# Tuning a minibinder against a Cutibacterium ABC transporter protein

The surface this binder covers is a stretch of largely hydrophobic beta strands, bordered by charged loops and part of a helix. It belongs to the ABC protein of a Cutibacterium lipoprotein ATP-binding cassette transporter, and the sequence here may be just one domain.

Target sequence: MGMVFQHHGLVPDFTARENIELVLRAREIKNSAAIAMGALEEVGVAELADRRPAEMSGGQAQRVGIARAIAGGHRIVLADEPTGQLDRANTDMIFKVLRHIVTDGADRAVLLSSHDPRACDYVDRVLDMEDGVLEEV

Starting 64-residue minibinder: MDEEFFKEFEEVMKKYFKINDLDYEKYKDALIEIAEKILSGELKNIVIIKIGGKKLFLFIKLNN

Modelled complex:
């Protein structure tokens, strides 16, 4: 299961690429360098591969965190308040990235928890679950 | 039937409910229904699920 949280949780002494490779190598995944670069390309920050978290904006670091979460090939990624520390422009960009990795990427689903009302601009259907009863609105 | 998807979905939802202080057992049957709709392709693209006034957005890959 891949996880993205309100703070990105990147290792400060490692570059973007190294943060992703660390997780892949811990799972004994081969070709970790190529997979890390592919994930960074998917989230639009491949040019930051050799930068450390302190050399990035909060939005850029969060996209690296998303790349780290998807690099392992998980079918489901939970993004819990991934924009909670971000300004408006970066919030919109994170929602666009999350949509992109689902629609144009590998076979996966993203479960997004957000209090930001702008997430509704990306919505196709609304389901209401009250007291355990599911109803389409 | 994709048992691995159901198992992973249940694990993710239990974690989400724990983090948000929501009662998983109250919603379990409805969540299974959602998982079935995802697997059948009835739910695709982006769906909001409102749970006790909170919103959960599902970004779902299109079948085919």
């Amino acid at each position: 299961m891949g996880m993205v949280f309100q703070h990105h949780g990147l290792v400060p002494d490692f570059t973007a690429r190294e943060n992703i490779e660390l997780v892949l190598r811990a799972r004994e995944i081969k070709n970790s360098a190529a997979i890390a670069m592919g994930a960074l390309e998917e989230v639009g920050v491949a040019e930051l591969a050799d930068r450390r978290p302190a050399e990035m904006s909060g939005g850029q670091a969060q996209r690296v965190g998303i790349a780290r979460a998807i690099a392992g090939g998980h079918r489901i990624v939970l993004a819990d308040e991934p924009t909670g520390q971000l300004d408006r422009a970066n919030t919109d960009m994170i929602f666009k990235v999350l949509r992109h990795i689902v629609t144009d990427g590998a076979d996966r689903a993203v479960l997004l928890s957000s209090h930001d009302p702008r997430a509704c601009d990306y919505v196709d259907r609304v389901l209401d679950m009250e007291d355990g009863v599911l109803e389409e609105v | 039937m994709d048992e691995e998807f159901f198992k992973e979905f249940e694990e993710v939802m239990k974690k989400y409910f724990k983090i948000n202080d929501l009662d998983y057992e109250k919603y379990k049957d409805a969540l299974i229904e959602i998982a079935e709709k995802i697997l059948s392709g009835e739910l695709k693209n982006i769906v909001i699920i409102k749970i006790g006034g909170k919103k959960l957005f599902l970004f779902i890959k299109l079948n085919n």

Binder strand 1 pairs with the target backbone from D124 to M129, and strand 2 pairs with target V110 and L112. Helix 1 lies over target I76 and L78, while helix 2 covers target M129 and L134. All structures and binding changes here are computed predictions, not laboratory observations.

Each candidate is built on the incumbent, the best design so far, and compared with it. Swaps are always in the binder, and residues numbered above 64 are always the target's.

## 1. Y27D, I48E, F59L

Y27 in helix 2 rests against M129, D131 and G132. I48 in strand 1 touches C120, V123 and V126, and F59 in strand 2 sits among L98, R99, V102, V110 and L112.

Predicted affinity increases greatly, making this the incumbent. D27 keeps M129 and hydrogen-bonds to the G132 backbone, E48 keeps V123 and V126, and L59 packs only against R99. Both strands stay paired. The new hydrogen bond may help, but the gain cannot be assigned to one swap.

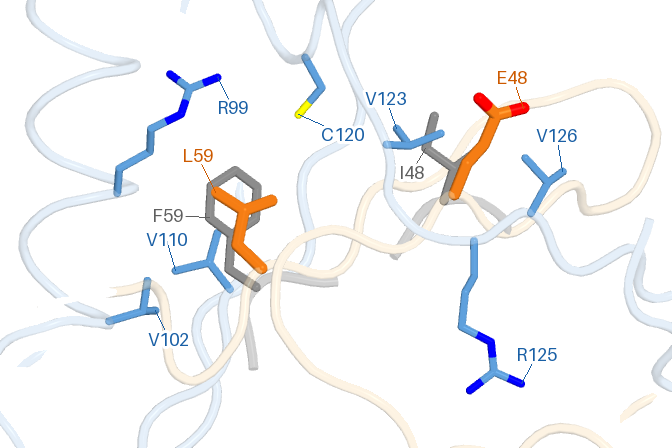
F59L and I48E near target R99, V110, V123 and V126, with old side chains gray, new ones orange and target residues blue. The close-ups each come from a single predicted structure, whose polar contacts are dashed; the text goes by what most predictions agree on, which may be fewer bonds.

## 2. I46G, E48L, K50N

All three lie in strand 1, where I46 contacts C120 and V123, E48 contacts V123 and V126, and K50 leans on V126.

The candidate ranks worse and is dropped. L48 touches the same valines and N50 hydrogen-bonds to D128, but G46 retains only backbone bonds. Glycine removes packing and loosens strands, a plausible cause.

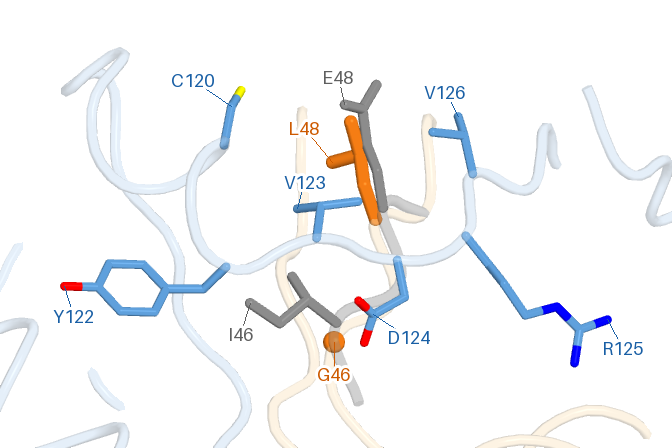
I46G and E48L beside target C120, V123 and V126.

## 3. F9I, I46E, L56F

F9 in helix 1 touches L111, I46 covers C120 and V123, and L56 in strand 2 lies along L111, L112 and S113.

Predicted affinity decreases sharply, so the incumbent stays. No reliable complex emerges, though a charge at the hydrophobic site of I46 could be costly.

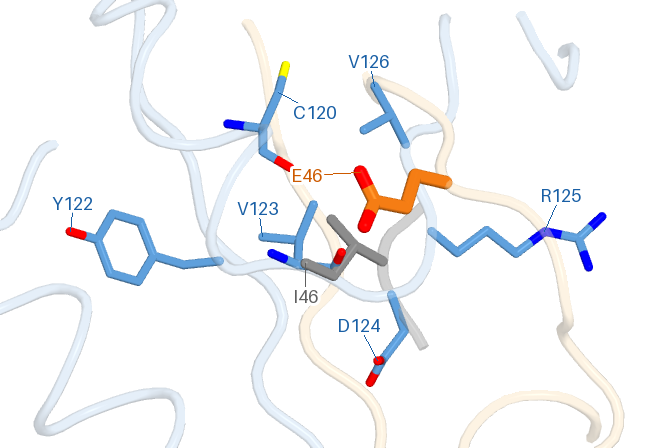
I46E near target C120, V123 and D124.

## 4. E42W, K50E, F57I

Loop residue E42 forms a salt bridge with R125, K50 touches V126, and F57 in strand 2 meets C120 and V123.

This combination ranks far worse and is set aside. Its placement on the target is uncertain, so losing the salt bridge or the aromatic ring is only a possible explanation.

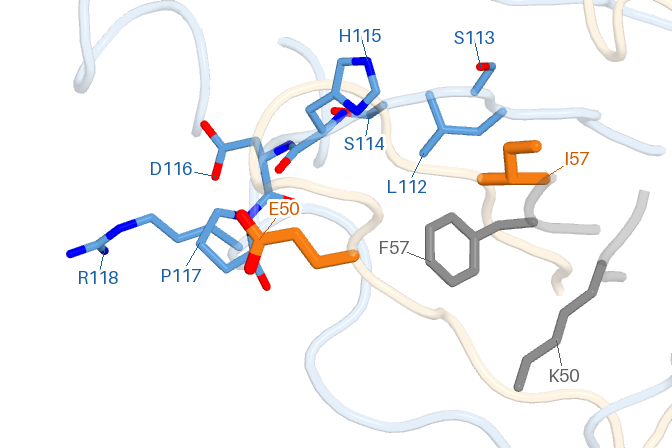
F57I and K50E, laid onto the earlier design's pose, with target L112 through R118.

## 5. D27F, K50I, L58I

D27 touches M129 and bonds to the G132 backbone, K50 contacts V126, and L58 in strand 2 rests on L111.

A large decrease in predicted affinity leaves the incumbent in place. F27 contacts M129 and G132 without the hydrogen bond, I50 touches V126 and D128, and I58 only grazes V110 and L111. The E42 salt bridge also disappears. Lost polar bonds and looser packing may both contribute.

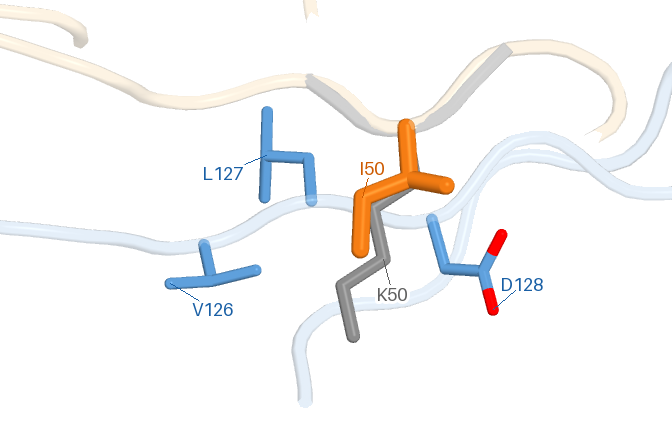
K50I beside target V126, L127 and D128.

## 6. I19L, K37M, K50D

I19 in helix 1 contacts the target's F5, and K37 in helix 2 just brushes L134. K50 touches V126 while its backbone pairs with L127 and M129.

The candidate ranks better and becomes the incumbent. L19 still meets target F5, M37 skims R125 and L134, and L59 gains L112. D50 keeps the backbone pairing but sits near the similarly charged D128, normally a liability. The contacts do not clearly explain this gain.

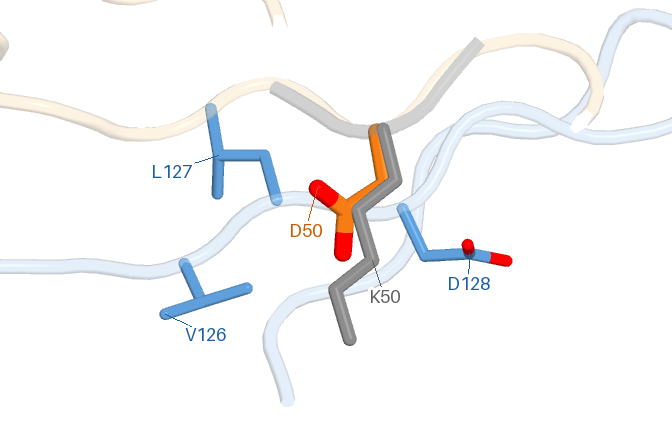
K50D beside target V126, L127 and D128.

## 7. L31K, E48F, L56I

L31 in helix 2 presses on M129, E48 lies over V123 and V126, and L56 spans L111 to S113.

Predicted affinity decreases steeply, and none of the swaps is kept. There is no dependable bound structure to inspect. One suspect is K31, which puts a charge where leucine covered methionine.

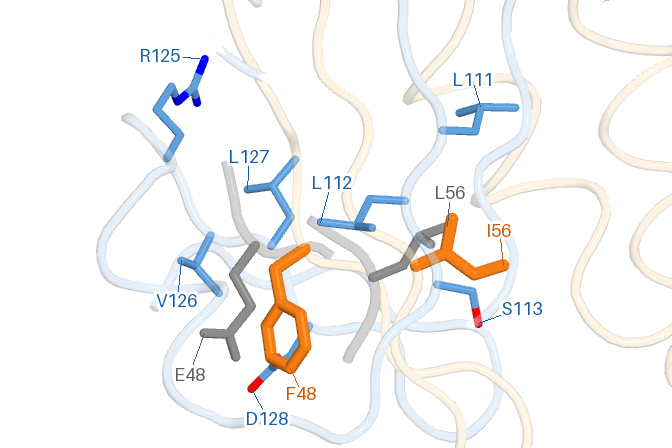
E48F and L56I with target L111 to S113 and R125 to D128.

## 8. D2S, D50A, I51W

D2, near the binder's N terminus, forms a salt bridge with R75. In strand 1, D50 neighbors D128 and I51 touches M129.

The result ranks far below the incumbent and is discarded. Its binding geometry is unresolved. Alanine should relieve repulsion from D128, but tryptophan's bulk or the missing salt bridge may outweigh any benefit.

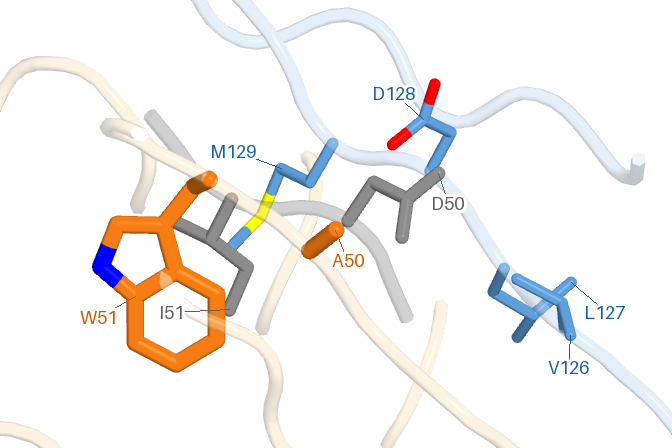
D50A and I51W near target D128 and M129.

## 9. Y16E, L56F, L62K

Y16 in helix 1 covers L78, and L56 runs along L111 to S113. Loop residue L62 contacts R99 and V102, with a backbone bond to the latter.

The incumbent holds, as predicted affinity decreases greatly. E16 still touches L78 but approaches acidic D80, F56 makes only glancing contact, and K62 has no stable partner. Repulsion and lost packing are both likely costs.

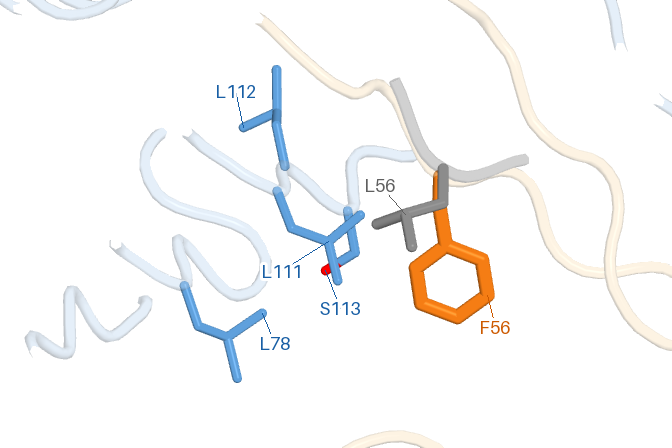
L56F with target L78, L111, L112 and S113.

## 10. E8I, V47A, I49V

E8 in helix 1 touches H74 and R75 and hydrogen-bonds to the backbone of R75 and I76. In strand 1, V47 contacts R125 and L127, while I49 lightly meets L127 and M129.

This candidate ranks much worse and is not kept. No trustworthy pose is available, but isoleucine cannot make glutamate's side-chain hydrogen bonds, and the smaller strand residues may leave gaps.

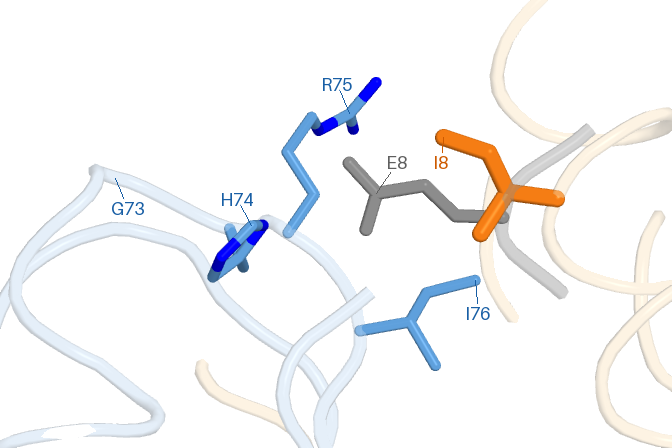
E8I beside target H74, R75 and I76.

## 11. D2S, L19F, F57D

D2 pairs with R75, L19 touches target F5, and F57 sits against C120 and V123.

Predicted affinity decreases by a wide margin, leaving the incumbent unchanged. The complex cannot be modelled with confidence. Aspartate seems poorly suited to the hydrophobic site of F57, although the other swaps may share the blame.

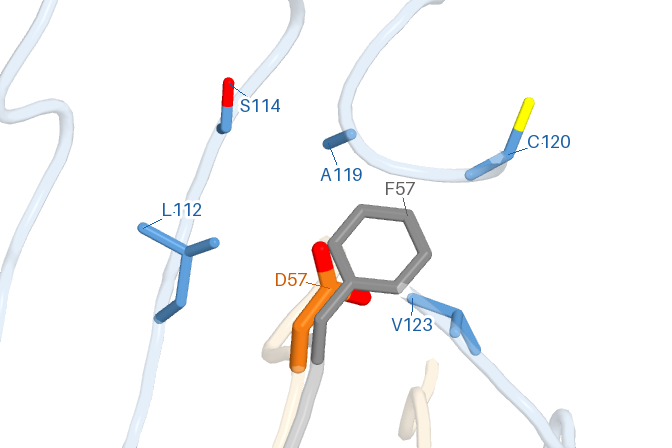
F57D among target L112, A119, C120 and V123.

## 12. F9Y, D27T, L59A

F9 now only grazes I76 and L111. D27 contacts M129 and the G132 backbone, and L59 rests against R99 and L112.

These swaps rank far worse and are dropped. Y9 scarcely reaches I76, T27 keeps M129 but loses the hydrogen bond, and A59 touches L98 in place of leucine's partners. The missing bond and the smaller side chain at 59 are reasonable suspects.

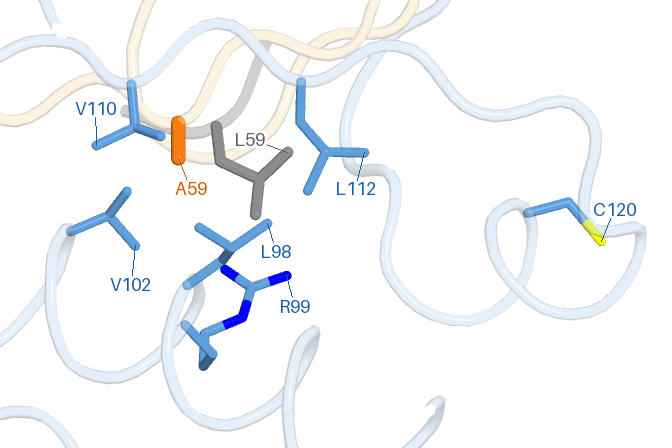
L59A near target L98, R99, V110 and L112.

## 13. L31W, D50R, I60F

L31 contacts M129, D50 sits near D128, and loop residue I60 lies on A109.

Predicted affinity decreases markedly, so the incumbent remains. W31 and F60 keep those partners, and R50 touches V126 and D128 without forming a salt bridge. Binder I34 loses M129, suggesting that the larger residues may disturb the fit.

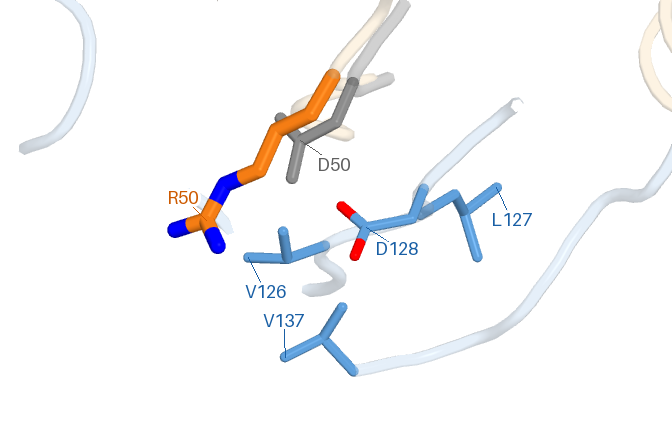
D50R with target V126, D128 and V137.

## 14. E8Q, L19K, L58I

E8 bonds to the backbone of R75 and I76, L19 meets target F5, and L58 covers L111.

The candidate ranks far worse and goes no further. Yet Q8 preserves the hydrogen bonds, I58 keeps L111, and K19 trades target F5 for a salt bridge with D80. Binder Y16 loses L78, so the new ion pair may come at the expense of helix 1 packing.

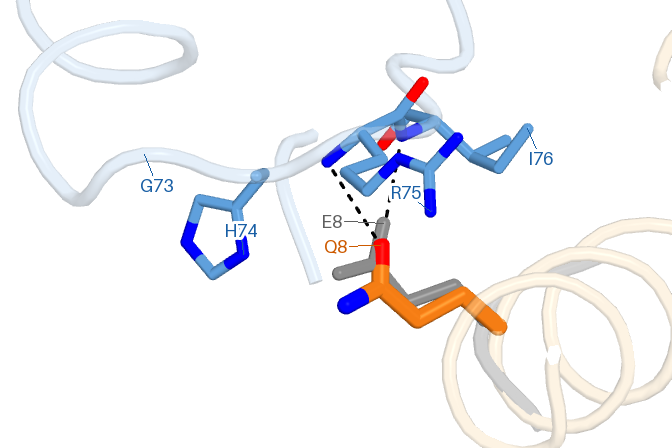
E8Q beside target H74, R75 and I76.

## 15. I34Q, L39I, E48F

In helix 2, I34 covers M129 and L134, while L39 just reaches R75. E48 contacts V123 and V126.

A steep decrease in predicted affinity rules this set out. Q34 exchanges M129 for L127, I39 has no lasting contact, and F48 adds C120. Binder E8 loses its hydrogen bonds, which may hurt, as may a polar residue on the hydrophobic face of helix 2.

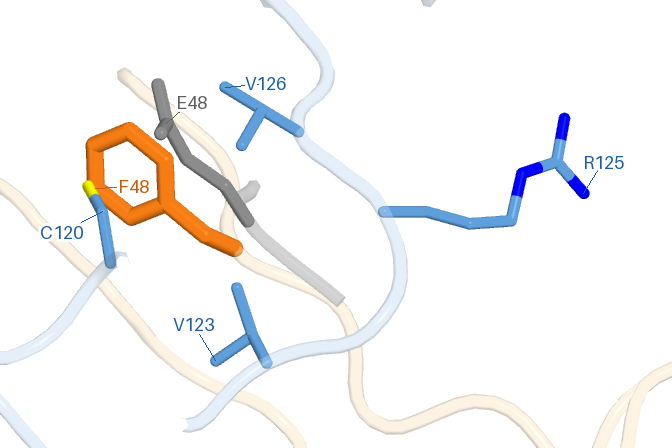
E48F near target C120, V123 and V126.

## 16. F9Y, N20Y, E48R

In helix 1, F9 skims I76 and L111, and N20 brushes D80. E48 lies across V123 and V126.

This one ranks much worse, and the incumbent stands. Y9 settles on I76, Y20 hydrogen-bonds to D80, and R48 keeps both valines. Losses elsewhere may outweigh these contacts: L19 leaves target F5, L56 leaves L112, and binder K26 loses its backbone bond to G132.

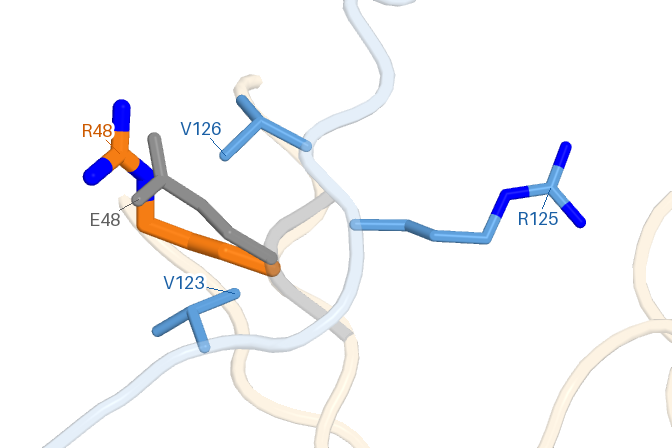
E48R beside target V123, R125 and V126.

## 17. M37E, E42Y, K61M

M37 lightly touches R125 and L134, E42 forms its salt bridge with R125, and loop residue K61 grazes V102.

Predicted affinity decreases heavily, and the swaps are discarded. No convincing bound arrangement is found. Removing the E42 charge is a possible cause, since the other positions contribute little direct contact.

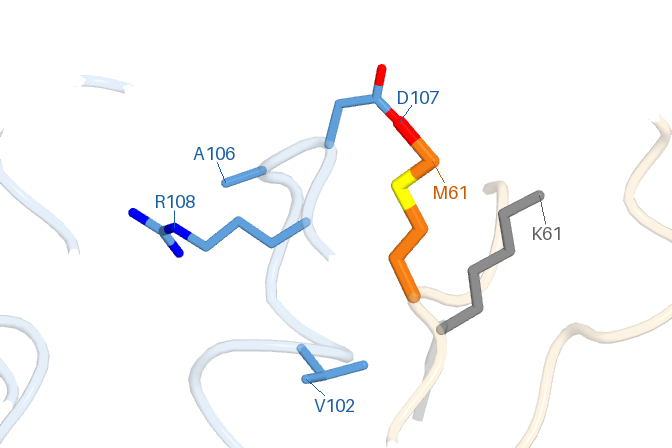
K61M near target V102, A106 and D107.

## 18. D27Q, I46G, F57Y

D27 touches M129 and bonds to G132, while I46 and F57 both cover C120 and V123.

The candidate ranks far worse, so the incumbent is retained. Q27 preserves its position's contacts, and Y57 adds packing against L112, S114 and A119. G46 keeps only backbone pairing with D124. As in candidate 2, losing the isoleucine is a likely but unisolated cost.

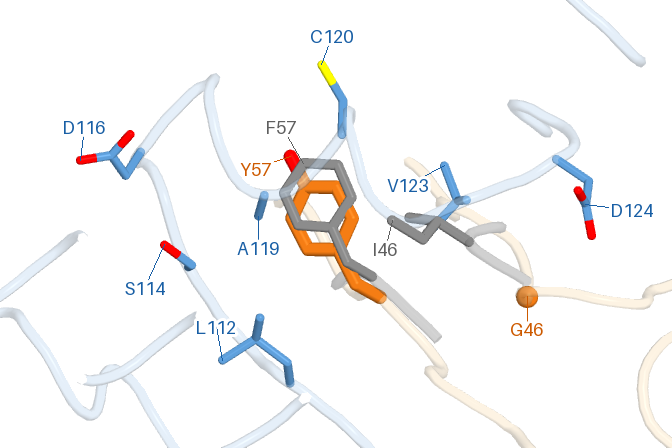
F57Y and I46G with target L112, C120, V123 and D124.

## The best design and what the target favors

The best design is candidate 6, which adds I19L, K37M and K50D to the Y27D, I48E and F59L of candidate 1. It ranks far better than the start, and its interface is predicted with confidence.

Final sequence: MDEEFFKEFEEVMKKYFKLNDLDYEKDKDALIEIAEMILSGELKNIVEIDIGGKKLFLLIKLNN

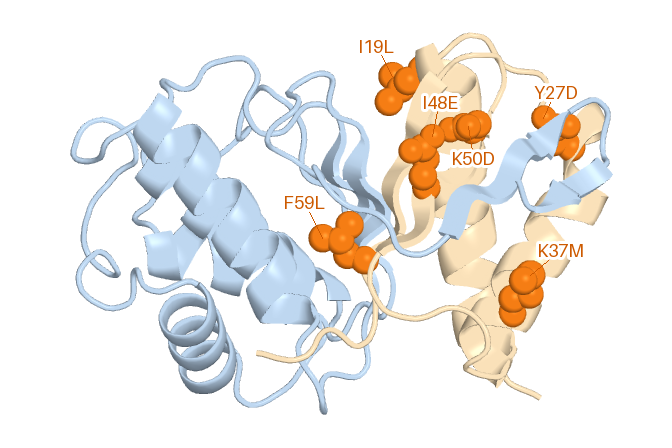
The whole final complex, with the target pale blue, the binder pale orange and side chains that differ from the start as orange spheres.

Because swaps always come in groups, preferences at single positions are inferences. The predictions favor a binder whose strands pair with the target backbone, through positions 46, 48 and 50 on one side and 57 and 59 on the other. Hydrophobic side chains support that pairing: I46 and F57 over C120 and V123, V47 on L127, and leucines at 56, 58 and 59. On the helices, they favor Y16 on L78, L19 on target F5, and aliphatic L31 and I34 around M129.

Around this core, the favored polar residues are acidic: D2 and E42 for salt bridges with R75 and R125, and E8 and D27 for hydrogen bonds to the target backbone. E48 and D50 also belong to the best combination, though their contacts do not show why.

The predictions argue against glycine or a charge at 46, charged or polar replacements at the other hydrophobic positions, phenylalanine at 56, and giving up the salt bridges. An added contact is a poor guide on its own, since several candidates gain one and still lose predicted affinity.